Substitutions in an antibody Fv designed against Aerococcus thioredoxin

The target is a thiol reductase thioredoxin from Aerococcus, possibly a single domain of the full protein.

Target sequence: MTDYTFQDFVDRAEEWQAGQALDAIHSDQSYYVFLGRPTCGFCRRFVPKLTAAMERTGQAVYYVDSSNGLDPALRNLRERGEVYTVPSLVKLGQGQIYNFRADSSDSQESIEGYLES

Starting Fv sequence: VH: DVQLQESGPSLVKPSQTLSLTCSVTGDSVSRGEWSWIRKFPGNRLEYMGYVNLLGIAYYNPSLKSRISITRDTSKNQYYLDLNSVTTEDTATYYCANQFLKYWGQGTLVTVSA VL: DIVLTQSPATLSVTPGNSVSLSCRASQSDDEPLHWYQQKSHESPRLLIKATDRLNSGIPSRFSGSGSGTDFTLSINSVETEDFGMYFCQQYEGSTATFGGGTKLEIK

Computed backbone of the complex, before any changes:
Amino acid sequence: MTDYTFQDFVDRAEEWQAGQALDAIHSDQSYYVFLGRPTCGFCRRFVPKLTAAMERTGQAVYYVDSSNGLDPALRNLRERGEVYTVPSLVKLGQGQIYNFRADSSDSQESIEGYLES
Amino acid sequence: DVQLQESGPSLVKPSQTLSLTCSVTGDSVSRGEWSWIRKFPGNRLEYMGYVNLLGIAYYNPSLKSRISITRDTSKNQYYLDLNSVTTEDTATYYCANQFLKYWGQGTLVTVSA
Amino acid sequence: DIVLTQSPATLSVTPGNSVSLSCRASQSDDEPLHWYQQKSHESPRLLIKATDRLNSGIPSRFSGSGSGTDFTLSINSVETEDFGMYFCQQYEGSTATFGGGTKLEIK
């Protein structure tokens, strides 16, 4: 069951606009947010493992579509999170944003480790 | 603010292992990702690799069989080992964070018989 | 793999004049490009991140632009402290590539 598609991920993740992620930085809770797009080959390699890691850990992950590079909120979010490439996984909340520096070659077990951090 | 400082030998003989230490202050090695970069004579920069927050290292493919990057979170340090060096490995070695915003001062390592 | 080609190799300029430095990527994967300055006996210093974003503490006379494969660093009214080496850089997967550098020197 490691053959999840990008759409399988989208169906399991709650999609946020970039502005919602920016607001969530100030929440008293922490959120795990994936930035990526379906047309990115690295994202397509990462996402099946991310989906399996979500299932294994039970950790919710929110999805911000990175396709519109001109969206000011997306640019702001990427600047604050130092998101210079996609796929990217960040943890945000409690006034902080932390970039795990995830890579498309990460194992499912490494991604589980990010989600449990 | 984050500060990084390289330490290690300035002279290494061919075929030996070049071993360097980066000491980090102002941040925890366990919460960031930490890189090694070198600058050859003639001003060419080469990204060597990094170690992530889980202690997993990623390497430039050109070095993959010779390089090891590790860390010790209790000492707040991370390390470079480069095996089987030749004179072609003579360079100034820098530690830096993964996004290359913070750099150490650099240390010149000469590989010579 | 992406190769970053910087031109010119050396650029001579009189202080007060403006210059542009070029970085060309051998292919595009929609990645932003970053710029560094390195003065003699110093470590590299991040100037421009993500193609056009000025790093904190960098003077506003520096600016970046470009897209696809063609990127430019501009220095408006060069000052004497600006002389040195300039490198472009992109991330690729879990590694990074630097350009060969441009030396900015006094004319």

The site includes target loop residues such as Glu82, Tyr84 and Phe100 to Ser104, the strand residues Tyr98 and Asn99, and helical positions including Phe42, Arg75, Glu79 and Tyr114. Numbering is sequential along each chain and follows no antibody convention. All structures and outcomes described here are computed predictions, not experimental measurements.

The first candidate carries light-chain S94G in CDR-L3, where the serine rests against target Asp103 and hydrogen-bonds to it through the backbone. It ranks far lower than the starting design. No reliable binding pose emerges. Glycine retains the backbone groups, so the likely cost is the missing side chain or a more flexible loop.

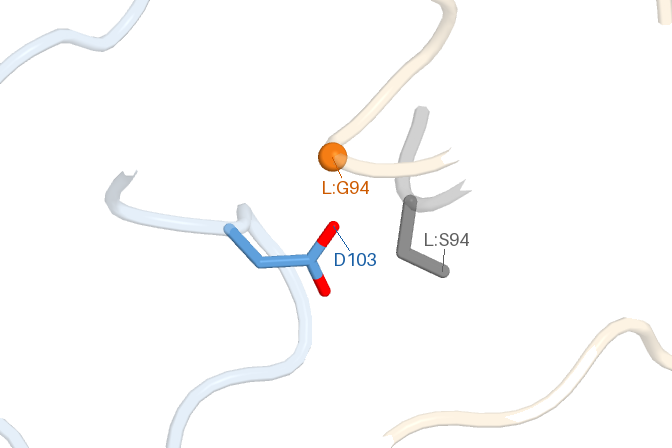
Light-chain S94G is shown beside target Asp103, with the old side chain in gray, the new residue in orange and the target in blue. The close-ups each come from a single predicted structure, whose polar contacts are dashed; the text follows the consensus of the predictions, so the two can differ.

Light-chain Y91F removes the hydroxyl from a CDR-L3 tyrosine that lies against target Tyr84. Predicted binding is reduced relative to the starting design, and the complex cannot be modelled with confidence. Because the ring is preserved, the hydroxyl appears to matter, although the contacts reveal no target partner for it.

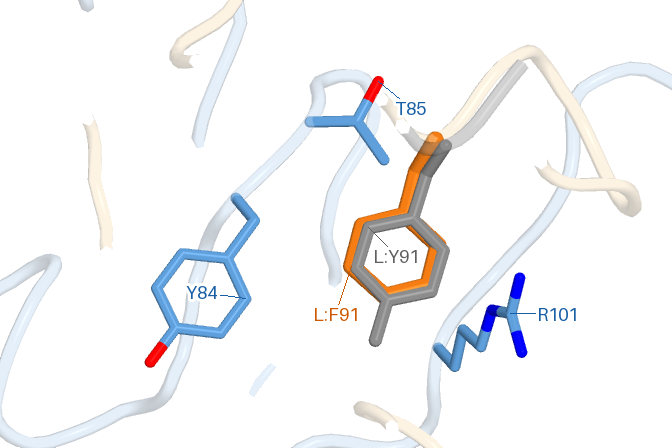
Light-chain Y91F is shown with target Tyr84, Thr85 and Arg101.

In CDR-H1, heavy-chain R31Y replaces an arginine whose backbone hydrogen-bonds to target Tyr98. The substitution is predicted to be roughly neutral and is not kept. The new tyrosine finds no persistent contact, suggesting that this position contributes little.

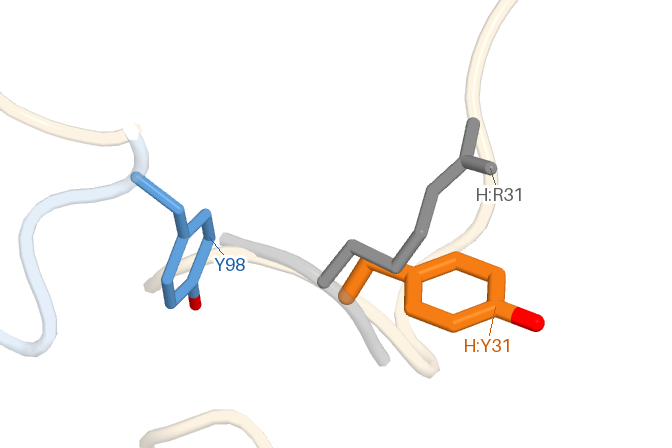
Heavy-chain R31Y is shown with target Tyr98.

Light-chain P32I exchanges a CDR-L1 proline that touches target Tyr84. Computed binding goes up, and this candidate becomes the current lead. Isoleucine still meets target Tyr84, while neighboring light-chain Glu31 loses contact with target Thr85. The branched hydrocarbon may fit the aromatic ring better, or removing proline may let the loop settle more favorably.

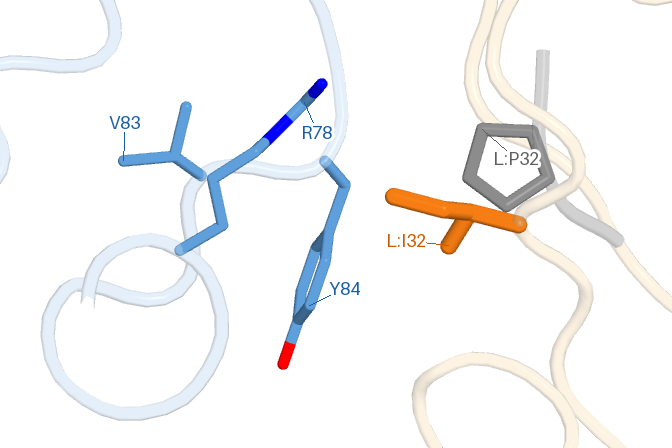
Light-chain P32I is shown with target Arg78, Val83 and Tyr84.

The next candidate combines heavy-chain N52L and F99S. In the current lead, heavy-chain Asn52 in CDR-H2 hydrogen-bonds to target Tyr114, and heavy-chain Phe99 in CDR-H3 sits against target Glu82, Tyr84, Asn99 and Arg101. The pair ranks much worse, and its placement on the target is uncertain. Leucine cannot supply a side-chain hydrogen bond and serine cannot fill the space of a ring, so either loss could be responsible.

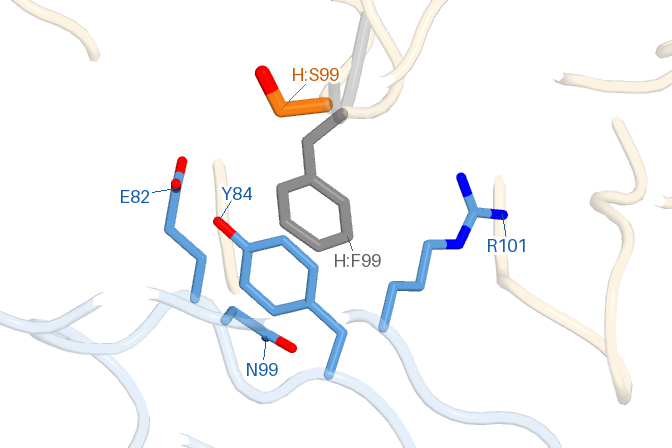
Heavy-chain F99S is laid onto the earlier design's pose, with target Glu82, Tyr84, Asn99 and Arg101.

Heavy-chain L53P is paired with light-chain D52L. The original CDR-H2 leucine contacts target Tyr98, Phe100 and Tyr114, and the CDR-L2 aspartate forms a salt bridge with target Arg75. Computed binding goes down sharply, leaving no dependable pose. Proline may distort the loop facing this aromatic patch, and the light-chain leucine cannot form a salt bridge, but the two effects are not separated.

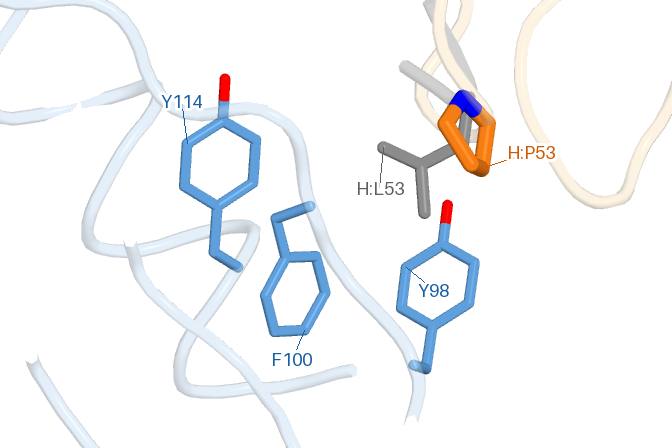
Heavy-chain L53P is shown with target Tyr98, Phe100 and Tyr114.

Light-chain Y91S replaces the tyrosine that, in the current lead, touches both Tyr84 and Arg101 of the target. It is predicted to be strongly deleterious. The binding geometry is unresolved, but a hydroxyl on a short side chain seems unable to stand in for the full tyrosine.

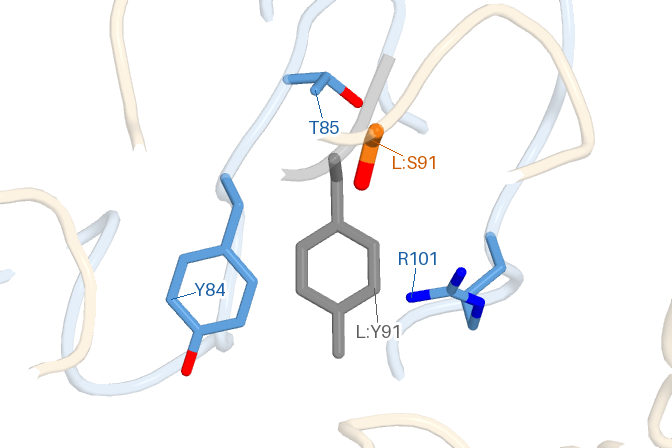
Light-chain Y91S is shown with target Tyr84, Thr85 and Arg101.

Another candidate joins heavy-chain Y50I, at a CDR-H2 tyrosine resting on target Arg101, with light-chain Y91L, at the tyrosine contacting target Tyr84 and Arg101. It ranks far below the current lead and yields no trustworthy pose. Aliphatic side chains may be poor replacements for flat rings against tyrosine and arginine, though neither substitution can be blamed individually.

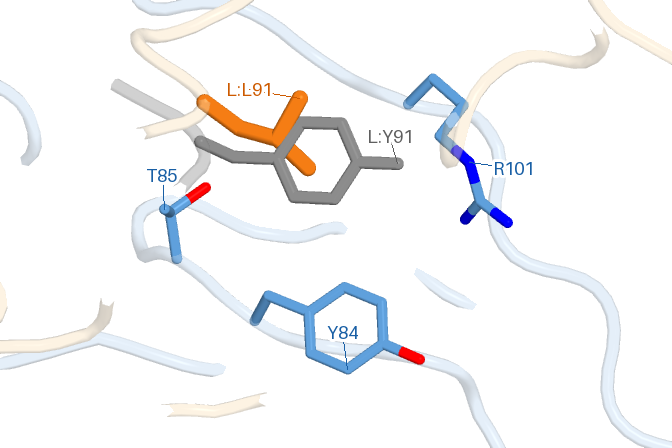
Light-chain Y91L is shown with target Tyr84, Thr85 and Arg101.

Heavy-chain Q98D alters a CDR-H3 glutamine that hydrogen-bonds to the backbone of target Asn99. Predicted binding is improved, and the substitution joins light-chain P32I in the current lead. The aspartate lies near the similarly charged target Glu82, while heavy-chain Tyr50 gains a hydrogen bond to the backbone of target Arg101. Heavy-chain Lys101 loses its salt bridge to target Glu82, and heavy-chain Leu54 and Phe99 lose contact with target Ser110 and Asn99, respectively. The new hydrogen bond may compensate, but these contacts do not readily explain the gain.

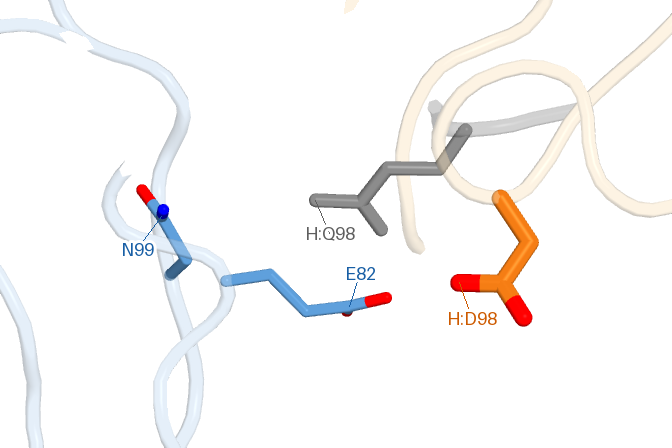
Heavy-chain Q98D is shown with target Glu82 and Asn99.

Heavy-chain L53F and light-chain G93E are introduced together. The leucine occupies the target patch of Tyr98, Phe100 and Tyr114, whereas the CDR-L3 glycine only grazes target Thr85 and Asp103. This candidate ranks higher, and both substitutions pass into the current lead. Phenylalanine keeps the aromatic contacts and extends to target Ser117. Glutamate lies against target Phe42, Asp103 and Ser104 and hydrogen-bonds to the side chain and backbone of that serine, despite the nearby negative charge of Asp103.

Elsewhere, light-chain Ser94 adds a hydrogen bond to target Asp103, and heavy-chain Lys101 regains its salt bridge. Heavy-chain Glu33 trades a salt bridge with target Arg101 for a hydrogen bond to target Tyr98, while heavy-chain Gly32 and Tyr47 lose hydrogen bonds to the target. Broader aromatic packing and the new polar contacts are both plausible sources of the improvement.

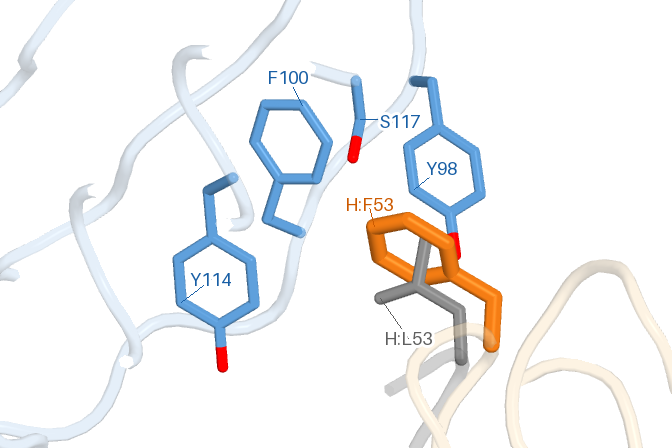
Heavy-chain L53F is shown with target Tyr98, Phe100, Tyr114 and Ser117.

Light-chain Y91N puts a small amide in place of the ring adjoining target Tyr84. Predicted binding is greatly reduced. Asparagine still reaches target Tyr84, but the hydrogen bond between heavy-chain Asn52 and target Tyr114 disappears. The light-chain tyrosine may therefore help to seat the whole Fv.

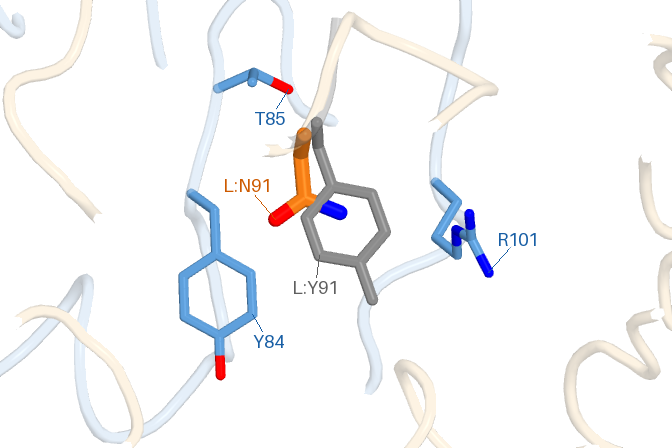
Light-chain Y91N is shown with target Tyr84, Thr85 and Arg101.

Heavy-chain F53K and F99K replace two rings, the first contacting target Tyr98, Phe100, Tyr114 and Ser117, and the second target Glu82, Tyr84 and Arg101. The candidate ranks far worse. Heavy-chain Lys53 retains only target Tyr98, and heavy-chain Lys99 keeps target Glu82 and Tyr84 but brings a positive charge close to target Arg101. Among other shifts, the salt bridge from heavy-chain Lys101 is lost. Reduced aromatic packing, charge repulsion or both probably account for the decline.

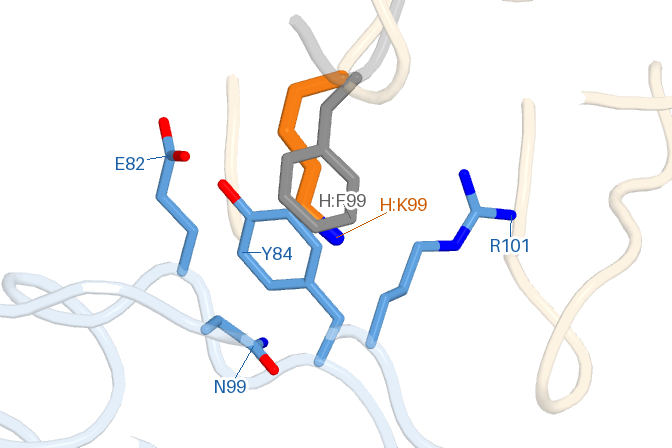
Heavy-chain F99K is shown with target Glu82, Tyr84, Asn99 and Arg101.

Heavy-chain I56L, in CDR-H2, and light-chain I32Y exchange isoleucines that touch target Ser110 and Tyr84, respectively. Predicted binding is essentially unchanged, so the current lead stands. Both contacts persist, and the new tyrosine also reaches target Arg75 and Arg78. Light-chain Asp52 now lies near target Glu79, and their repulsion may offset the added packing.

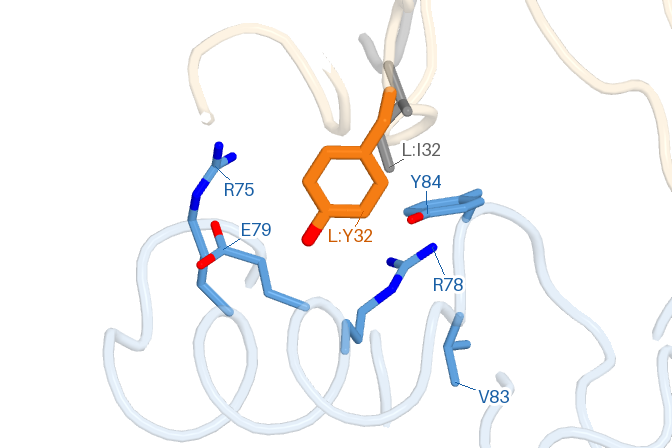
Light-chain I32Y is shown with target Arg75, Arg78, Glu79, Val83 and Tyr84.

Heavy-chain N52W replaces the asparagine that hydrogen-bonds to target Tyr114. Computed binding goes down steeply. Tryptophan contacts target Phe100 and Arg101 and hydrogen-bonds to the backbone of the former. However, heavy-chain Phe53 parts from target Tyr98 and Phe100, and heavy-chain Glu33 loses its bond to target Tyr98. The bulky indole apparently makes its own contacts at the expense of more valuable ones nearby.

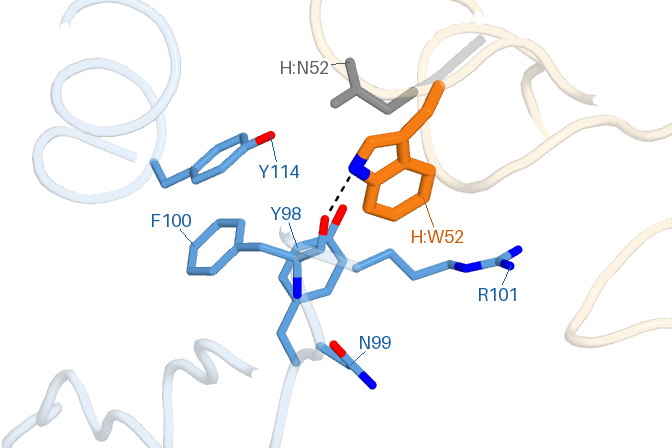
Heavy-chain N52W is shown with target Tyr98, Asn99, Phe100, Arg101 and Tyr114.

Heavy-chain I56F is combined with light-chain A50Y. The isoleucine touches target Ser110, and the CDR-L2 alanine touches target Tyr84. The candidate ranks about level with the current lead and is not carried forward. Phenylalanine adds contact with target Tyr114, while tyrosine spreads over target Arg75, Arg78, Glu79 and Tyr84 and makes a backbone hydrogen bond to Arg75. The contacts do not explain why this larger footprint brings no net gain.

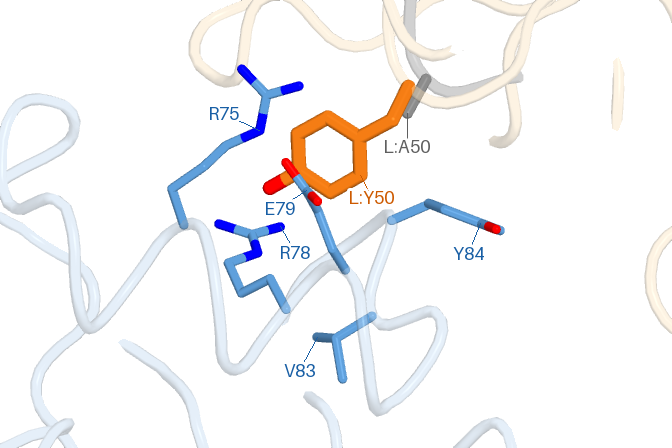
Light-chain A50Y is shown with target Arg75, Arg78, Glu79, Val83 and Tyr84.

Light-chain E93Y replaces the glutamate that contacts target Phe42 and Asp103 and hydrogen-bonds to target Ser104. The substitution is predicted to be highly deleterious. Tyrosine touches the same residues and still bonds to the serine side chain, but no longer to its backbone. At target Tyr98, heavy-chain Phe53 loses contact as heavy-chain Gly32 gains a backbone hydrogen bond. The bond from glutamate to the target backbone may be important, or the larger ring may shift the Fv.

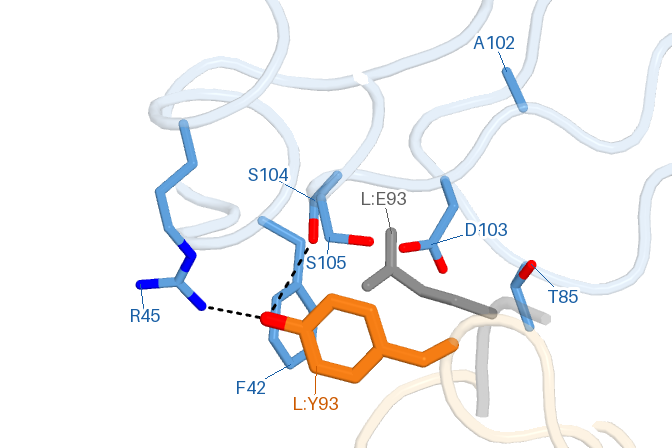
Light-chain E93Y is shown with target residues including Phe42, Asp103 and Ser104.

The best design overall carries heavy-chain L53F and Q98D with light-chain P32I and G93E. It ranks far higher than the starting design, and its interface is predicted with confidence.

Final Fv sequence: VH: DVQLQESGPSLVKPSQTLSLTCSVTGDSVSRGEWSWIRKFPGNRLEYMGYVNFLGIAYYNPSLKSRISITRDTSKNQYYLDLNSVTTEDTATYYCANDFLKYWGQGTLVTVSA VL: DIVLTQSPATLSVTPGNSVSLSCRASQSDDEILHWYQQKSHESPRLLIKATDRLNSGIPSRFSGSGSGTDFTLSINSVETEDFGMYFCQQYEESTATFGGGTKLEIK

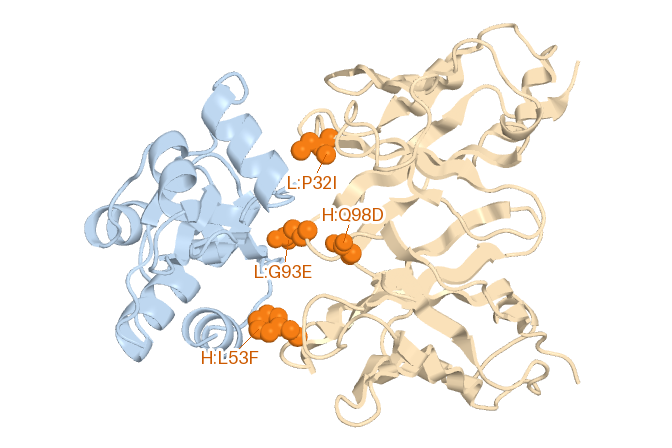
The final complex is shown with the target in pale blue, the Fv in pale orange and the side chains that differ from the start as orange spheres.

The predictions favor a binder that covers two aromatic regions of the target. Around target Tyr84 and Arg101, they favor tyrosine at light-chain position 91, where even phenylalanine falls short, and isoleucine over proline at light-chain position 32. Heavy-chain Phe99 and Tyr50 appear worth keeping, although they are replaced only in paired substitutions. Against target Tyr98, Phe100 and Tyr114, the preferred arrangement is a hydrophobic residue such as phenylalanine at heavy-chain position 53, beside the compact, hydrogen-bonding heavy-chain Asn52.

At target Asp103 and Ser104, the predictions favor polar partners, namely light-chain Ser94 and Glu93. They also prefer aspartate to glutamine at heavy-chain position 98, so a nearby like charge is not in itself grounds for rejection. They disfavor smaller residues at light-chain position 91, glycine at light-chain position 94, and large rings at heavy-chain position 52 or light-chain position 93. Candidates that put proline or lysine at heavy-chain position 53, or serine or lysine at heavy-chain position 99, also fare poorly. Extra aromatic contact with the target helix at Arg75 and Arg78 is tolerated, but brings no predicted benefit in the combinations examined.